The binder covers a patch of thioredoxin where a helical stretch meets neighbouring loops. The patch offers an exposed tryptophan, several small or aliphatic side chains, and a scattering of glutamines and glutamates.

Target sequence: MATIDVTEDTFEETVTGEGITLVDAWADWCGPCKRFAPVFEKASEEHTDATFAKLDTEANQGLAAALEIQSIPTLMVFRDGILVFREAGALPPAALEDLIKQVKDLDMDEVRRQVDEQNAQG

Starting design, a 93-residue minibinder: VMNYEELKKELLRIFKEARKHRDPGDPKEREIYNLFDKHVYLLPMIMEEGDEEAREMFKETLEELLELVKGAPEIFREKAERVKELYDEYLNQ

Modelled complex:
């Protein structure tokens, strides 16, 4: 209900929108993924102003490869289309809550400035 | 003797080669690819978490992979045998 599934066809539009999008990359056989899933689901019900998306790495081989996912679960957080957090491993509920608060408190003008500077140097 | 980072890199190299040569329209080769990829995901569970279920799953996935690549193009058989060598040397304990 509160989470959505993303695929190769919908990923870009899901993560490039305005606001916060969290992506949980998982596979059905993955024990740690199954333990994180209820944490992610509960957060989705408490933070209805953000998008909580699930990426099935076996169903989306090309996308998982393009994202260079090498460990699962992997959590990615986008704000206003910019990847602001990426970490492998399951987060405890308190850590996920804290992360969401930090992402909401980001100075996005500064984030965009840093991205522009990195692109200009590279 | 490979450390964990070197073992991870070797598995990733094997996976990328399998992906490069697979026919995405061939269901058998897609399944072969998923079995290679599963080993890449399982390795951190074994080495970083000490997950014994993941260790058993790695072995079971390897057995399935070795059977599935019979009759497949040589590149997949060669890479599956390489995974077996790595398993026997570093993970079969």

All structures and effects described here are computed predictions, and no binding has been measured. Each mutant is compared with the working design, meaning the best one so far.

The first mutant is Y41I. Binder Tyr41, on helix 2, lies against target Trp29, Thr57, Ile69, Gln70, Ser71 and Ile72. Predicted affinity falls sharply, and the binder can no longer be placed reliably. A short, beta-branched side chain probably cannot span this site.

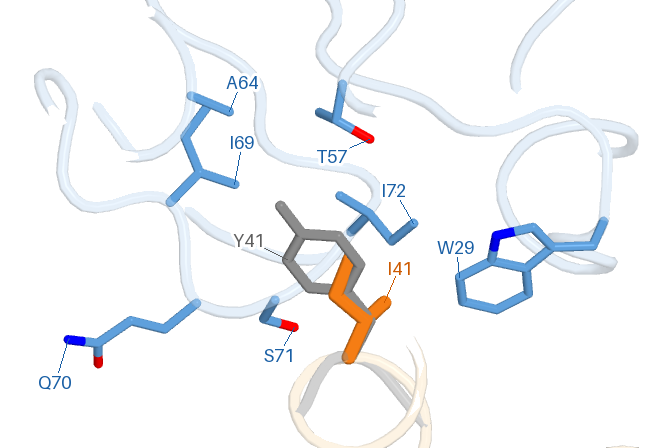
Y41I overlaid on the earlier pose, with the old side chain gray, the new one orange, and target residues including Trp29, Thr57 and Ile72 blue. In every panel, a dashed line is a polar contact in that particular model; the text counts only contacts that most of the models share.

R19L+L42T alters binder Arg19, which touches target Ala65 from helix 1, and binder Leu42, which meets target Trp29 from helix 2. The pair is expected to hurt badly. No dependable complex emerges, and the blame cannot be divided between the substitutions.

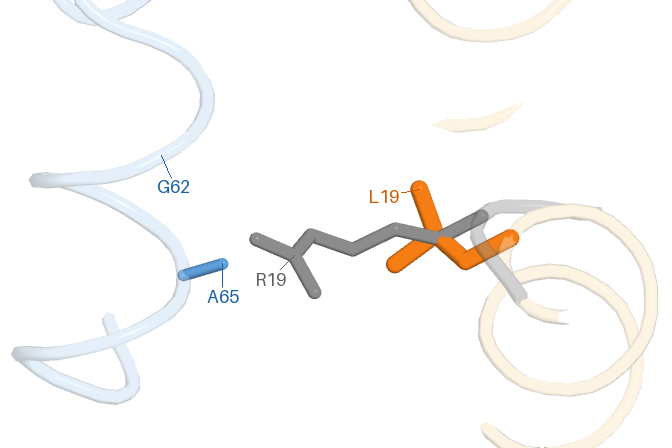
R19L overlaid on the earlier pose, beside target Gly62 and Ala65.

L42V changes only the leucine against target Trp29. The mutant is predicted to bind far more weakly, with no trustworthy docking. Valine may be too short to reach the indole ring.

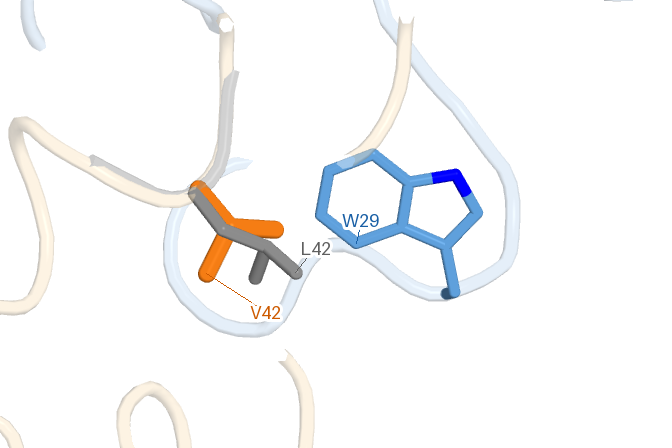
L42V overlaid on the earlier pose, beside target Trp29.

L42F puts an aromatic ring at that same contact with target Trp29. Predicted affinity falls steeply, and the binding mode is again uncertain. Since smaller and larger hydrophobic residues both do badly, the position seems to need leucine's particular shape.

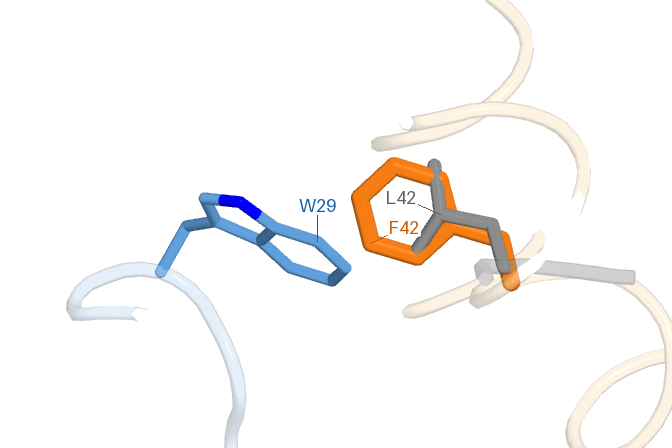
L42F and target Trp29, shown on the earlier pose.

R30M replaces a helix 2 arginine that only grazes target Gln61. The modelled interface deteriorates severely, leaving no reliable arrangement of the chains. So faint a contact does not explain the loss.

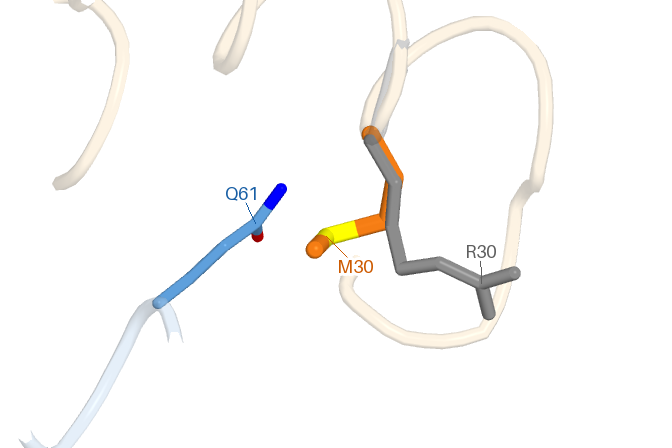
R30M and target Gln61, shown on the earlier pose.

D37Q changes a helix 2 aspartate that has no consistent target contact. Predicted affinity rises sharply, and this becomes the working design. Binder Gln37 brushes target Thr57, Glu58 and Ala64, while binder Asn34 stops packing against target Gln61. The benefit may come mainly from removing a negative charge near target Glu58.

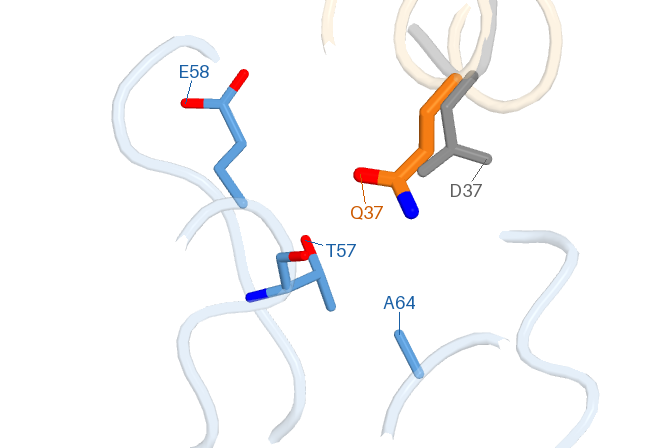
D37Q with target Thr57, Glu58 and Ala64.

In R22Q+N34R, both original residues hydrogen-bond to target Gln61: binder Arg22 from a loop, and binder Asn34 from helix 2, where it also touches target Glu58. The mutant is predicted to bind more tightly, and both substitutions are kept. Gln22 preserves its hydrogen bond, while Arg34 trades that of Asn34 for a salt bridge to target Glu58. Charge pairing is a plausible cause, though neither substitution is tested alone here.

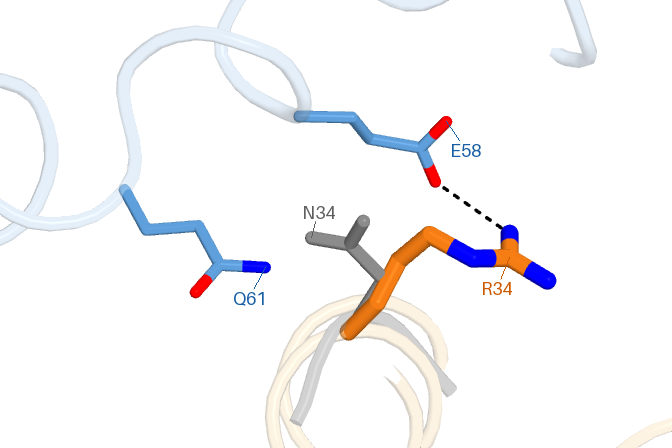
N34R with target Glu58 and Gln61.

M57F replaces the helix 3 methionine that rests on target Trp29. This is expected to hurt greatly. Phenylalanine hardly meets the tryptophan, perhaps because a rigid ring cannot settle where a flexible chain does.

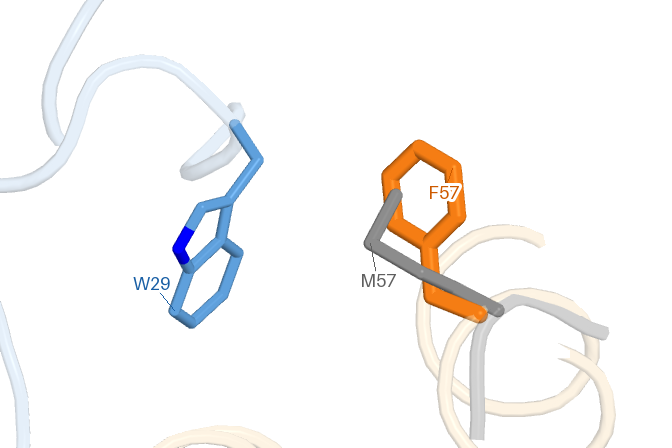
M57F with target Trp29.

Y41L returns to the tyrosine spanning target Trp29, Thr57 and Ile69 through Ile72. Predicted affinity falls. Leucine retains all these partners except Thr57, which suggests that reaching the threonine matters.

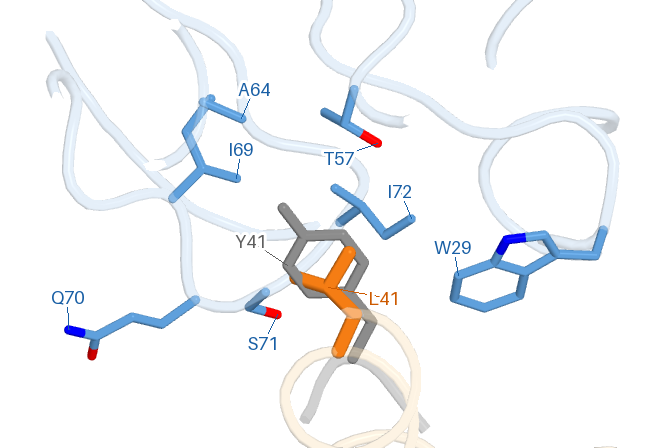
Y41L with target Trp29, Thr57 and Ile69 through Ile72.

K38L exchanges a helix 2 lysine lying along target Trp29. The modelled interface deteriorates markedly. Leucine still touches the tryptophan, and binder Pro44 gains a contact with target Ser71, so the contacts do not account for the result. Lysine's positive charge may be useful near the indole ring or target Glu58.

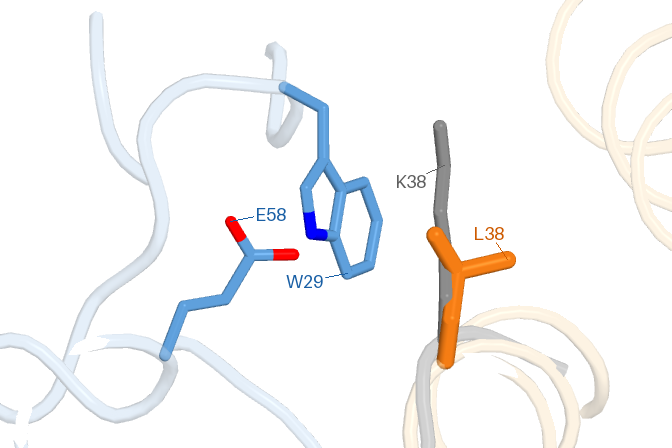
K38L with target Trp29 and Glu58.

R30T+M45Y changes binder Arg30, now joined to target Gln61 by a backbone hydrogen bond, and binder Met45, which touches target Trp29, Cys30 and Pro32 from helix 2. The mutant is predicted to bind much more weakly. Thr30 keeps the backbone bond. Tyr45 stays on target Pro32 and bonds to the backbone of target Ile72, but leaves Trp29 and Cys30. Binder Tyr41 loses target Thr57 while gaining a bond to the backbone of target Ile69, and binder Val40 loses target Gln70. The lost packing may outweigh the new bonds, although either substitution could be responsible.

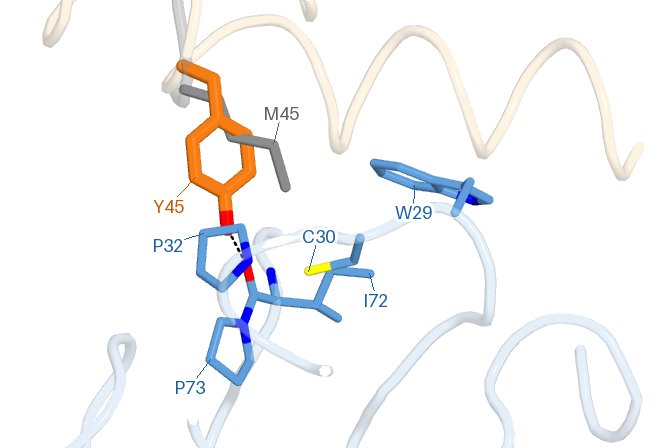
M45Y with target Trp29, Cys30, Pro32, Ile72 and Pro73.

Y41Q puts an amide in place of the ring that contacts target Trp29, Thr57 and Ile69 through Ile72. Predicted affinity is essentially unchanged, and the working design keeps tyrosine. Glutamine touches target Trp29 and Ile72 and hydrogen-bonds to Thr57, whose backbone also gains a bond from binder Gln37. These polar links apparently offset the smaller footprint, consistent with a need to reach the threonine.

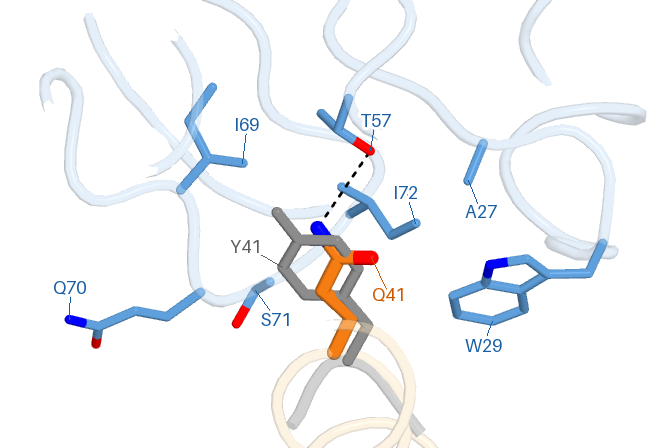
Y41Q among target residues including Trp29, Thr57 and Ile72.

R19V shortens the helix 1 residue that leans on target Ala65. The modelled interface improves, and the substitution is carried forward. Valine only skims target Gln61 and Gly62, but binder Leu12 now meets target Glu68, and binder Phe15 meets target Gln61 and Ala65. A smaller side chain probably lets helix 1 settle closer.

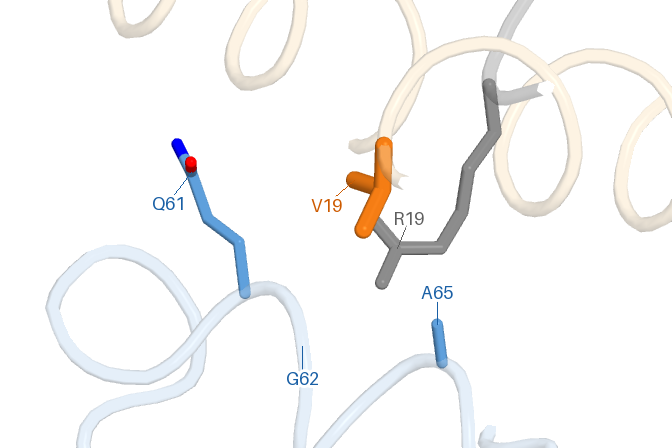
R19V with target Gln61, Gly62 and Ala65.

V40S+M45W alters two helix 2 residues, Val40 against target Gln70 and Met45 against target Trp29. Predicted affinity falls a long way. Ser40 scarcely reaches its partner, and binder Tyr33 loses target Gln61. Like tyrosine before it, Trp45 touches target Pro32 and bonds to the backbone of target Ile72 while leaving Trp29. Large rings may suit this position poorly, but neither is tested alone.

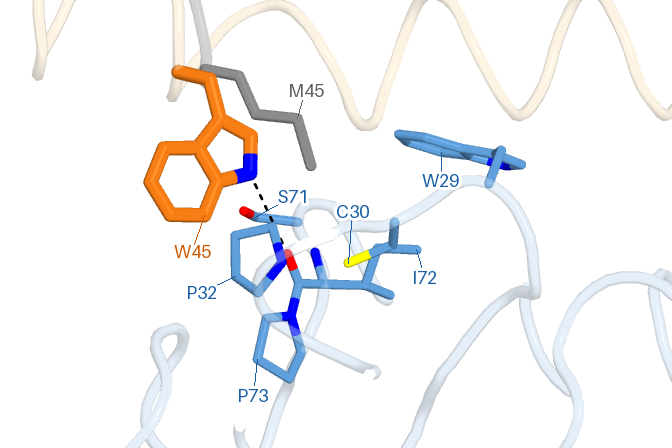
M45W among target residues including Trp29, Pro32 and Ile72.

Y33V replaces a helix 2 tyrosine that sits against target Gln61. This is expected to help, and it joins the working design. Valine keeps the contact. Binder Val19 gains target Ala65, binder Gln22 regains its bond to target Gln61, and binder Phe15 leaves that glutamine. Binder Gln37 shifts its packing from target Thr57 to Glu58. Removing bulk seems to let the neighbours fit better.

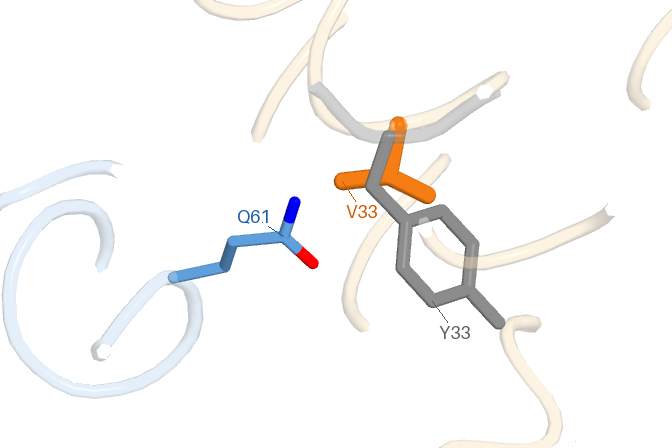
Y33V with target Gln61.

R30K+R34Y changes binder Arg30, with its backbone bond to target Gln61, and binder Arg34, with its salt bridge to target Glu58. The mutant is predicted to bind more weakly. Lys30 retains the backbone bond, and Tyr34 touches target Trp29 and Glu58. However, the salt bridge disappears and binder Gln37 loses the glutamate. The missing charge pair is the likeliest cause, though R30K may contribute.

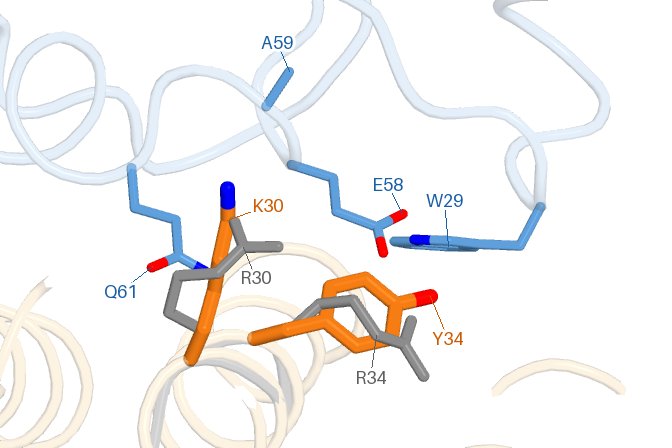
R30K+R34Y with target Trp29, Glu58, Ala59 and Gln61.

Q22R restores arginine at the loop position that hydrogen-bonds to target Gln61. Predicted affinity holds about steady, so glutamine stays. Arginine makes the same bond, which suggests that N34R supplies the earlier paired gain, although the background has since changed.

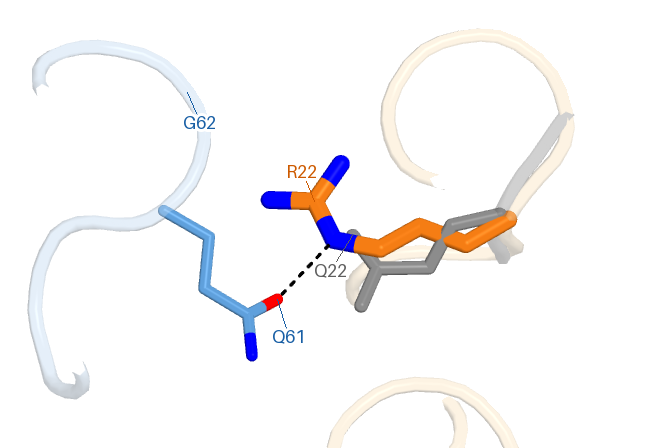
Q22R with target Gln61 and Gly62.

The best design overall is R19V+R22Q+Y33V+N34R+D37Q. Its interface is modelled with confidence, and it is predicted to bind far more tightly than the start.

Final sequence: VMNYEELKKELLRIFKEAVKHQDPGDPKEREIVRLFQKHVYLLPMIMEEGDEEAREMFKETLEELLELVKGAPEIFREKAERVKELYDEYLNQ

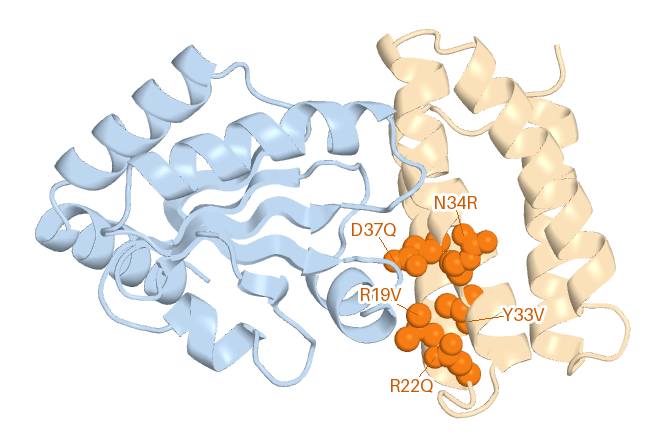
The final complex, with the target pale blue, the binder pale orange, and side chains that differ from the start as orange spheres.

The predictions favor a binder that surrounds target Trp29 with Lys38, Leu42, Met45 and Met57. Binder position 41 does best with a side chain that reaches target Thr57 as well as Trp29 and Ile72, as tyrosine and glutamine do. Near target Glu58, the preference is for a positive Arg34 and a neutral Gln37 on the binder. Over target Gln61 and Ala65, it is for compact valines at binder positions 19 and 33, with glutamine or arginine offering a hydrogen bond from position 22.

On the binder, the predictions argue against an acid at 37, leucine at 38, isoleucine or leucine at 41, a reshaped 42, and aromatic rings at 57 or, less certainly, 45. They also favor keeping Arg30, although its contacts do not reveal why.